Interviewer: The target is a zinc- or iron-chelating domain-containing protein, with the sequence: MPRRCNSTRPAPSPRRGATLIAPMHPCLTCGACCAYFRVSFHWSEADPEQGGQVPIELTEPLRVHERVMRGTSATKPRCIALDADIGRYSRCTIHDRRPSVCAAVPASLEFGERSAQCDKSRLAHGLPLLLESDWVGVAEAERNPLP

The starting minibinder is: QAGYSKKAKEAFKKLEELFSKYFDEVEVDAENNLELTLKNKKGWTAYVNVFLMFGGKFLISIEFETPKGEEIAYALDENFDIDEVEKIIKKILQ

Computed backbone of the complex, before any changes:
Amino acid sequence: MPRRCNSTRPAPSPRRGATLIAPMHPCLTCGACCAYFRVSFHWSEADPEQGGQVPIELTEPLRVHERVMRGTSATKPRCIALDADIGRYSRCTIHDRRPSVCAAVPASLEFGERSAQCDKSRLAHGLPLLLESDWVGVAEAERNPLP
Amino acid sequence: QAGYSKKAKEAFKKLEELFSKYFDEVEVDAENNLELTLKNKKGWTAYVNVFLMFGGKFLISIEFETPKGEEIAYALDENFDIDEVEKIIKKILQ
Repeated sequence: MPRRCNSTRPAPSPRRGATLIAPMHPCLTCGACCAYFRVSFHWSEADPEQGGQVPIELTEPLRVHERVMRGTSATKPRCIALDADIGRYSRCTIHDRRPSVCAAVPASLEFGERSAQCDKSRLAHGLPLLLESDWVGVAEAERNPLP
Repeated sequence: QAGYSKKAKEAFKKLEELFSKYFDEVEVDAENNLELTLKNKKGWTAYVNVFLMFGGKFLISIEFETPKGEEIAYALDENFDIDEVEKIIKKILQ
């Protein structure tokens, strides 16, 4: 999935005549799931000799075959890699090297279907669920993983 | 459980059904990952994880913890044989 680091879409026609702010990928103003779920994965994802890309210093062991992102195995989970003010801005400091479970999670309606993980984490943080209107004008490259 | 293939979800269900025959308490966590935590009356604990891997693949981890806290672990791939897993369970819990 391409990272939404740019908003290159054409601006929509304003109904109110105000200065438009280019719509950003909704996850850039969220961060909820990174502060809700335990992020655990197979240890090989943090082992360069196995081709793993997750920075091992940001992880800790959980069980024999399992590592977890630091901060996510806690009563009030928050991933150590999350740079966010939940609901206002959000950035994963290791976005290009995320565990597979993180990379696999779409936002609700990003690809036409709701994500229970997205919805549950947003509700837990007091954020409204994403709607179709949140995706209007979001750049195709930010949503479509195809070249 | 985003990103898990239908095959991975079916494997998880087969493992849950199998392990439930040998354990008394079964905790299922299938919200984010596919995990089982199982305990029996003799004090054994089992952890079963179906790990999501890149490329749509998955790996299976089965970990047994004896009543004294000793650990015995097995790793399986997508081509696992459920009957061989059952033989492992029986051998471990004998």

Designer: Every structure and binding outcome here is a prediction from computed models of the complex, and none is measured.

Interviewer: Binder residues Y74 and A75, on strand 5, only graze target H65. How would Y74F with A75P change the interaction with the target?

Designer: It is predicted to strengthen it, so this variant becomes the parent, the design on which further mutations build. Both new residues still only graze H65, while binder F54 gains contact with target A103 and binder M53 leaves target H42. Proline may restrain the backbone helpfully, but neither mutation can be credited alone.

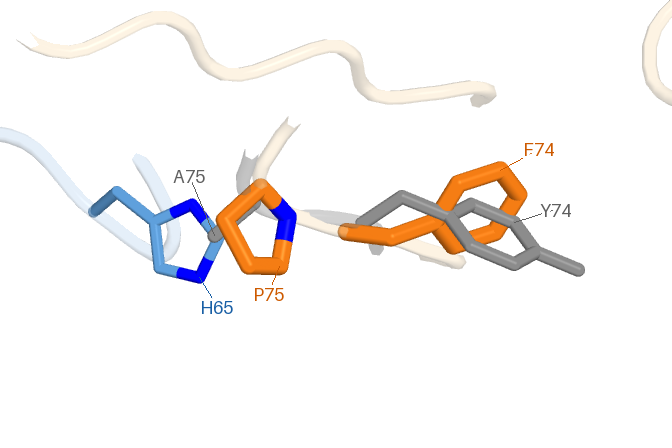
Y74F and A75P beside target H65, with old side chains gray, new ones orange and target residues blue. The close-ups each come from a single predicted structure, whose polar contacts are dashed; the discussion ignores those that don't recur across predictions.

Interviewer: Binder N32, in a loop, rests against target F37, and binder A73, on strand 5, against target V64. What is your best estimate for N32M with A73H: does it strengthen, weaken or preserve binding?

Designer: Weakens, by this estimate, so the parent stays. M32 adds target V101 and H73 adds target H65, but binder S61 loses its hydrogen bond to H65, and binder F54 leaves target S100 and A103. Those losses may outweigh the gains, though either mutation could be responsible.

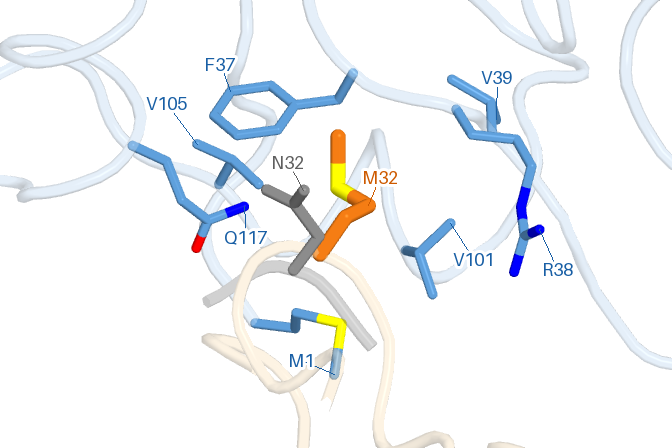
N32M among target residues including F37, V39 and V101.

Interviewer: On binder strand 2, E35 forms salt bridges with target R38 and R63, close to the like-charged target E66. Would the E35D variant be expected to bind less well than the parent?

Designer: No, comparable binding is predicted, and E35 is retained. The shorter aspartate loses both salt bridges and remains near E66, while binder N32 gains a hydrogen bond to the backbone of target R38. Perhaps that compensates, or the bridges contribute little overall.

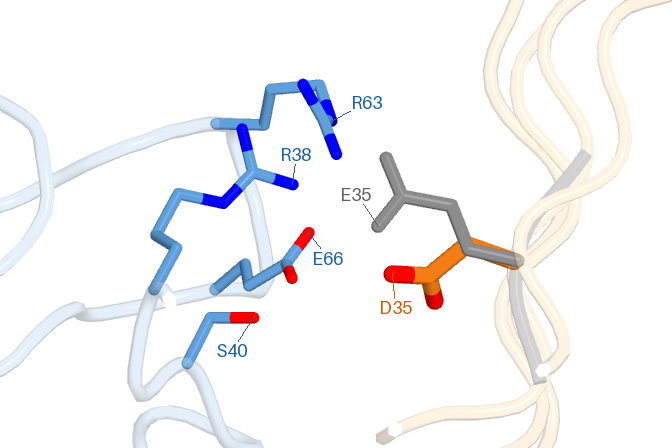
E35D with target R38, S40, R63 and E66.

Interviewer: Binder E63, on strand 4, lies against target R63 and V64. True or false: compared with the parent, E63W changes binding very little.

Designer: False; predicted binding deteriorates sharply, and the mutation is dropped. Tryptophan touches the same residues, but binder Y47 loses target R63 and binder A73 loses target V64, although binder N49 gains a hydrogen bond to target E66. The bulky ring probably displaces its neighbors, and it also removes a negative charge beside an arginine.

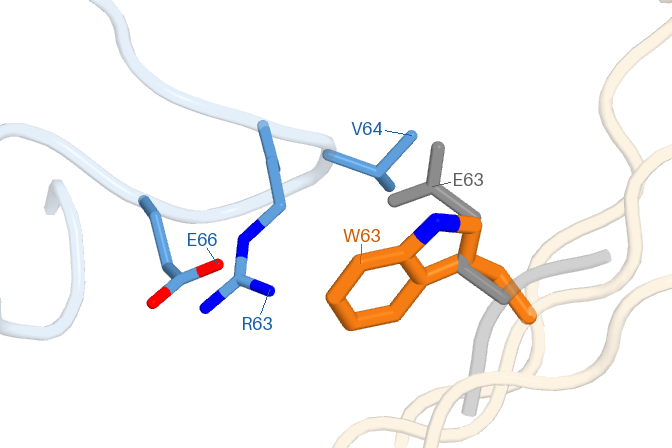
E63W with target R63, V64 and E66.

Interviewer: Binder F54, on strand 3, contacts target S100 and A103, and binder A73 contacts target V64. Does F54N with A73F sacrifice binding strength?

Designer: Yes, predicted strength is sacrificed, so neither is kept. N54 only brushes S100, and F73 sits against target H65 instead of V64. Binder F51 loses its contact with H65, binder S61 its hydrogen bond there, and binder L52 its backbone hydrogen bond to S100. Crowding around H65 is plausible, but the two mutations' effects are entangled.

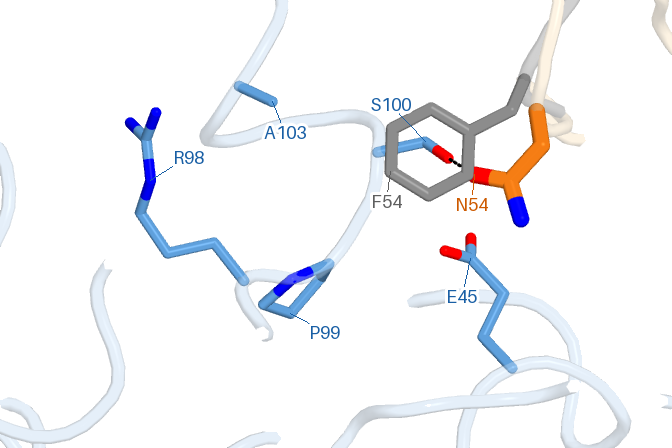
F54N near target P99, S100 and A103.

Interviewer: Binder L59, on strand 4, leans on target H42. Suppose L59K were introduced. What would happen to binding?

Designer: It would likely improve, by the prediction, and this variant becomes the parent. Lysine keeps the H42 contact, binder M53 regains its own, and binder P75 settles against target H65. Lysine's long hydrocarbon stem may supply the packing while its charged tip stays comfortably in water.

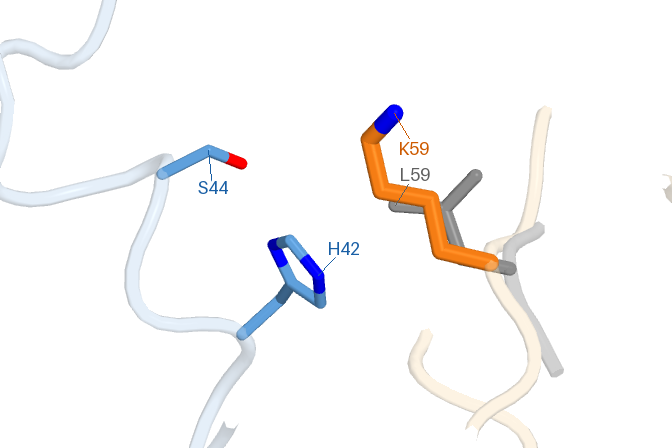
L59K beside target H42 and S44.

Interviewer: Binder F51, on strand 3, nestles among target F41, H42, H65 and E66. How would F51W change the interaction?

Designer: It likely wouldn't change it, as modelled, so F51 stays. Tryptophan gains target S40 but gives up H65. Binder N33 loses a hydrogen bond to S40, binder S61 loses one to H65, and binder P75 slips off H65. The larger aromatic surface may offset these losses.

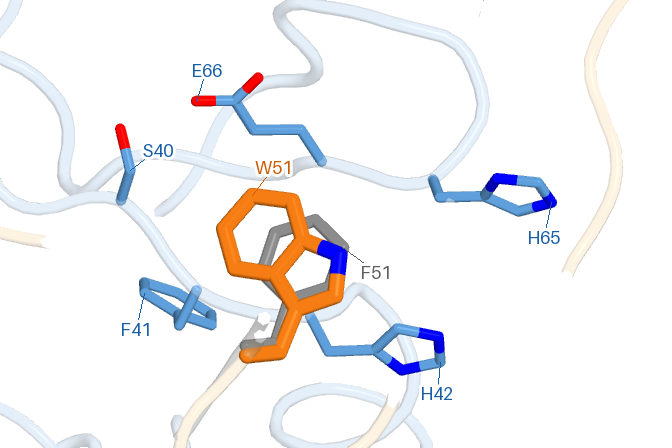
F51W with target S40, F41, H42, H65 and E66.

Interviewer: Binder K59 now lies against target H42. Could you estimate whether K59D strengthens, weakens or preserves binding?

Designer: Weakens greatly, by this estimate, and lysine is retained. Aspartate makes no lasting target contact. Binder L52 also loses its hydrogen bond to target S100, and binder F54 leaves target S100 and A103. The side chain is probably too short to reach H42, and the reversed charge may add to the cost.

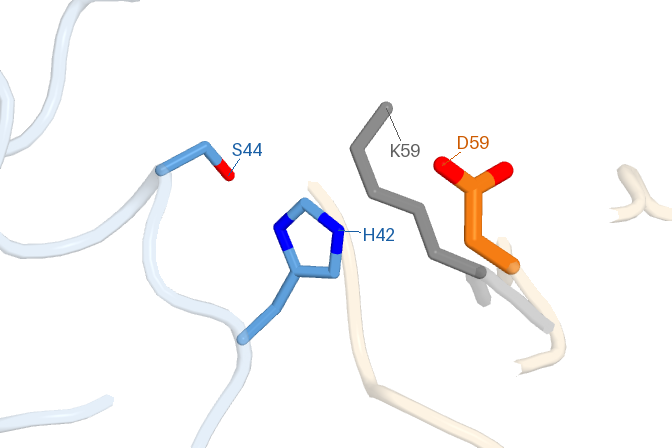
K59D beside target H42 and S44.

Interviewer: Binder A2, in a loop, touches target V105 and hydrogen-bonds through its backbone to target R3. Binder F54 covers target P99, S100 and A103. Would the variant with A2K and F54N be expected to bind less well than the parent?

Designer: No, comparable binding is expected, and the parent is unchanged. K2 trades the old contacts for target P106. N54 loses the ring's packing but makes a backbone hydrogen bond to S100, as binder L52 loses its own. So F54 appears replaceable in this setting, which casts suspicion on A73F in the earlier pairing without proving it responsible.

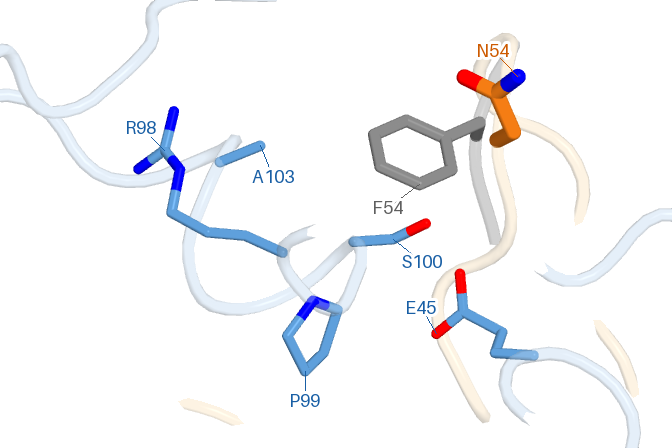
F54N with target R98, P99, S100 and A103.

Interviewer: Binder P75 rests on target H65. True or false: P75V changes binding very little.

Designer: False; computed binding deteriorates severely, so proline stays. Valine still touches H65, and the contacts don't explain the drop. One possibility is that proline's ring holds the backbone in a useful shape.

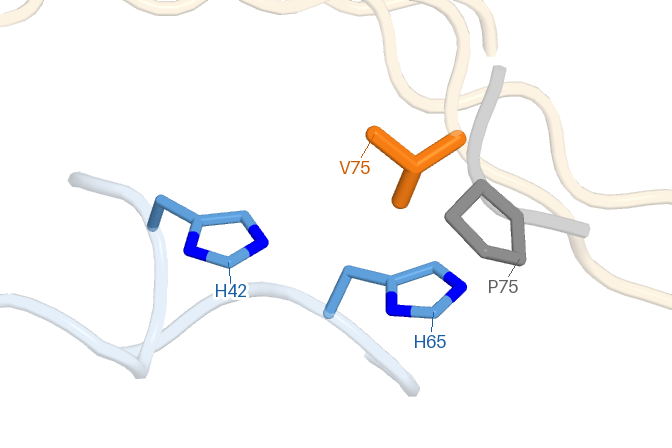
P75V beside target H42 and H65.

Interviewer: With binder F54 against target P99, S100 and A103, and binder K59 against target H42, does F54V with K59F sacrifice strength?

Designer: Yes, a great deal of predicted strength, and both are discarded. V54 hardly reaches S100, while F59 keeps H42. Binder E35 gains a hydrogen bond to target S40, but binder L52 and E63 lose theirs to target S100 and V64, respectively, and binder P75 leaves target H65. Shrinking one side chain while adding bulk at another may shift how the sheet sits.

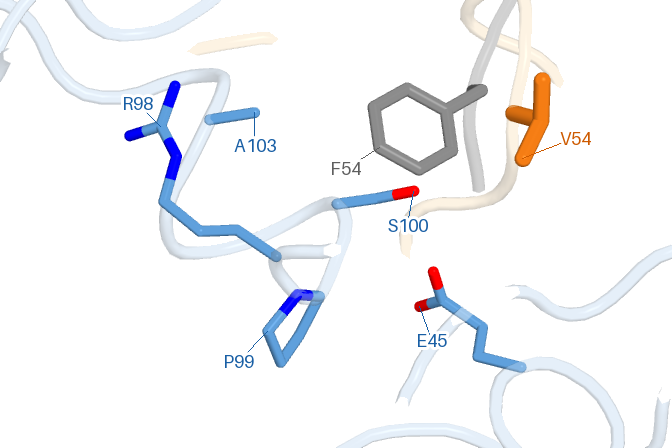
F54V near target P99, S100 and A103.

Interviewer: Binder N49, on strand 3, makes only glancing contact with target E66. Suppose it became leucine, N49L. What would happen?

Designer: Probably little change at all in predicted binding, so N49 remains. Leucine merely skims target R63 and E66. Neither side chain seems engaged enough for its polarity to matter much.

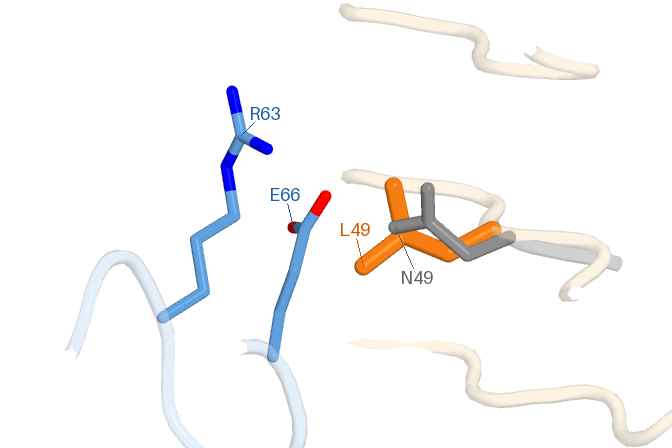
N49L with target R63 and E66.

Interviewer: The methyl group of binder A73 meets target V64. How would A73V alone change the interaction?

Designer: It would weaken it, according to the model, and alanine is kept. Valine reaches target H65 as well as V64, but binder E63 loses both its packing against V64 and its hydrogen bond to that residue's backbone. Space seems limited here, which also fits the variants carrying histidine or phenylalanine at this position.

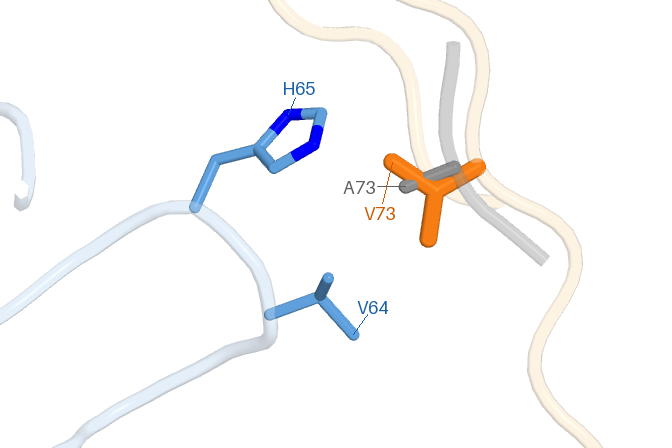
A73V beside target V64 and H65.

Interviewer: Binder L52, on strand 3, sits against target S100 and V101, with a backbone hydrogen bond to S100. What is your best estimate for L52P: stronger, weaker or preserved binding?

Designer: Much weaker, by this estimate, so leucine stays. Proline keeps only V101, while binder A2 leaves target V105 and binder M53 leaves target H42. Proline lacks an amide hydrogen and restricts the backbone, which probably spoils the local geometry needed for the S100 bond.

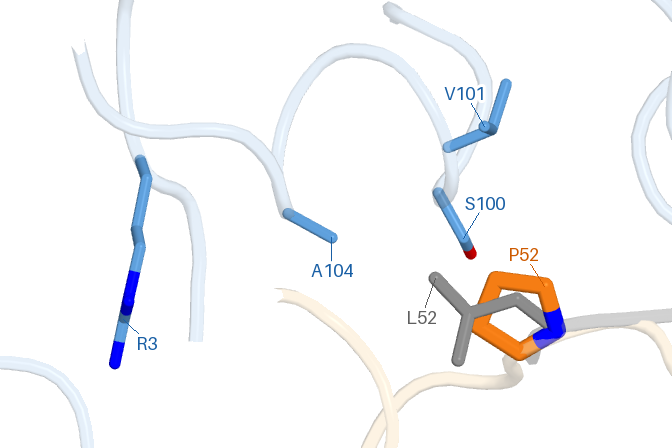
L52P with target R3, S100, V101 and A104.

Interviewer: Returning to binder K59 and its contact with target H42, would the K59H variant be expected to bind less well than the parent?

Designer: Yes, weaker binding is predicted, and K59 remains. Histidine still meets H42, but binder L52 loses its bond to target S100, binder F54 leaves target A103, and binder P75 leaves target H65. Touching H42 is apparently not the whole story. Lysine's reach, flexibility and positive charge may together set it apart from the other residues tried.

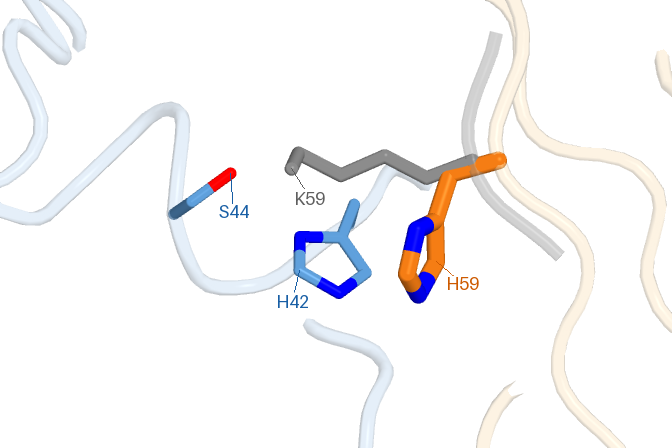
K59H beside target H42 and S44.

Interviewer: In the binder's loop, N32 touches target F37. Does N32L sacrifice binding strength?

Designer: No, predicted strength improves, and this variant becomes the parent. Leucine keeps F37 and adds target V39 and V101, with no contacts lost elsewhere. These residues form a hydrophobic patch that probably suits leucine better than a polar amide. Methionine also reaches V101, but its pairing with A73H leaves its own effect unknown.

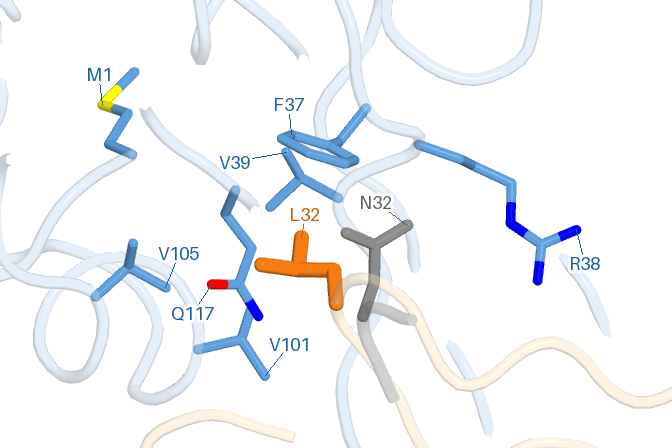
N32L among target residues including F37, V39 and V101.

Interviewer: Binder Q1, at the chain's tip, just brushes target Q117, while binder L32 contacts target F37, V39 and V101. Suppose Q1K and L32Y came together: would they sacrifice strength?

Designer: Yes, modelled strength falls, and neither is adopted. K1 still only brushes Q117. Y32 keeps the patch and adds target V105, but binder A2 loses V105 and binder N33 loses its hydrogen bond to the backbone of target S40. Tyrosine may be too large for the loop to sit as before, though a cost from Q1K cannot be excluded.

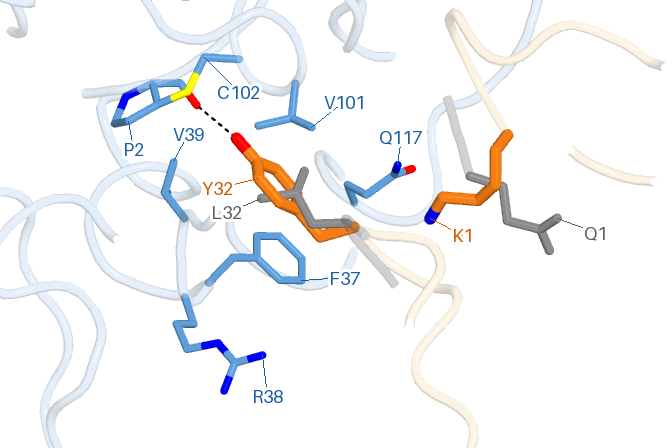
L32Y and Q1K with target residues including F37, V39, V101 and Q117.

Interviewer: Which design comes out best overall?

Designer: The one carrying N32L, L59K, Y74F and A75P. It is predicted to bind far better than the start, and its interface is modelled with confidence. Its sequence is: QAGYSKKAKEAFKKLEELFSKYFDEVEVDAELNLELTLKNKKGWTAYVNVFLMFGGKFKISIEFETPKGEEIAFPLDENFDIDEVEKIIKKILQ

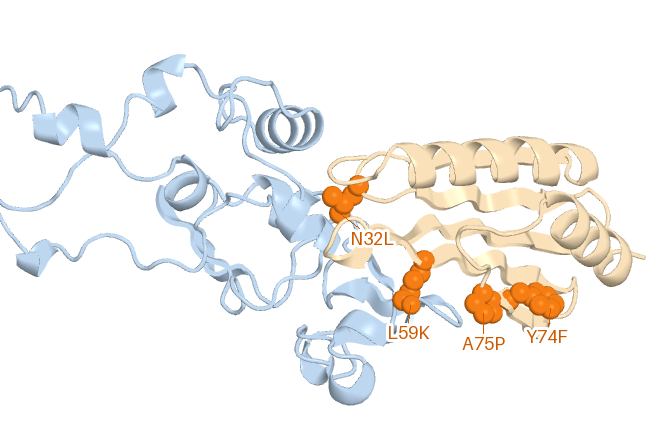
The whole final complex, with the target pale blue, the binder pale orange and side chains that differ from the start as orange spheres.

Interviewer: What does this target want from a binder?

Designer: The predictions favor a sheet fitted closely against target H42, V64 and H65, with a loop covering the hydrophobic patch of target F37, V39 and V101. On the binder, that means a medium-sized hydrophobic residue, leucine, at 32, a long, flexible lysine at 59, and proline at 75. Either phenylalanine or tryptophan serves at binder 51, while leucine at 52 offers both packing and a backbone hydrogen bond to target S100. A small alanine at binder 73 seems to leave room for binder E63 and S61 to hydrogen-bond with target V64 and H65.

The predictions tolerate the binder mutations E35D and N49L, and F54N alongside A2K. They disfavor tryptophan at binder 63, proline at 52, aspartate or histidine at 59, valine at 75 and added bulk at 73. Above all, they argue against a larger side chain that gains a contact of its own while costing its neighbors theirs.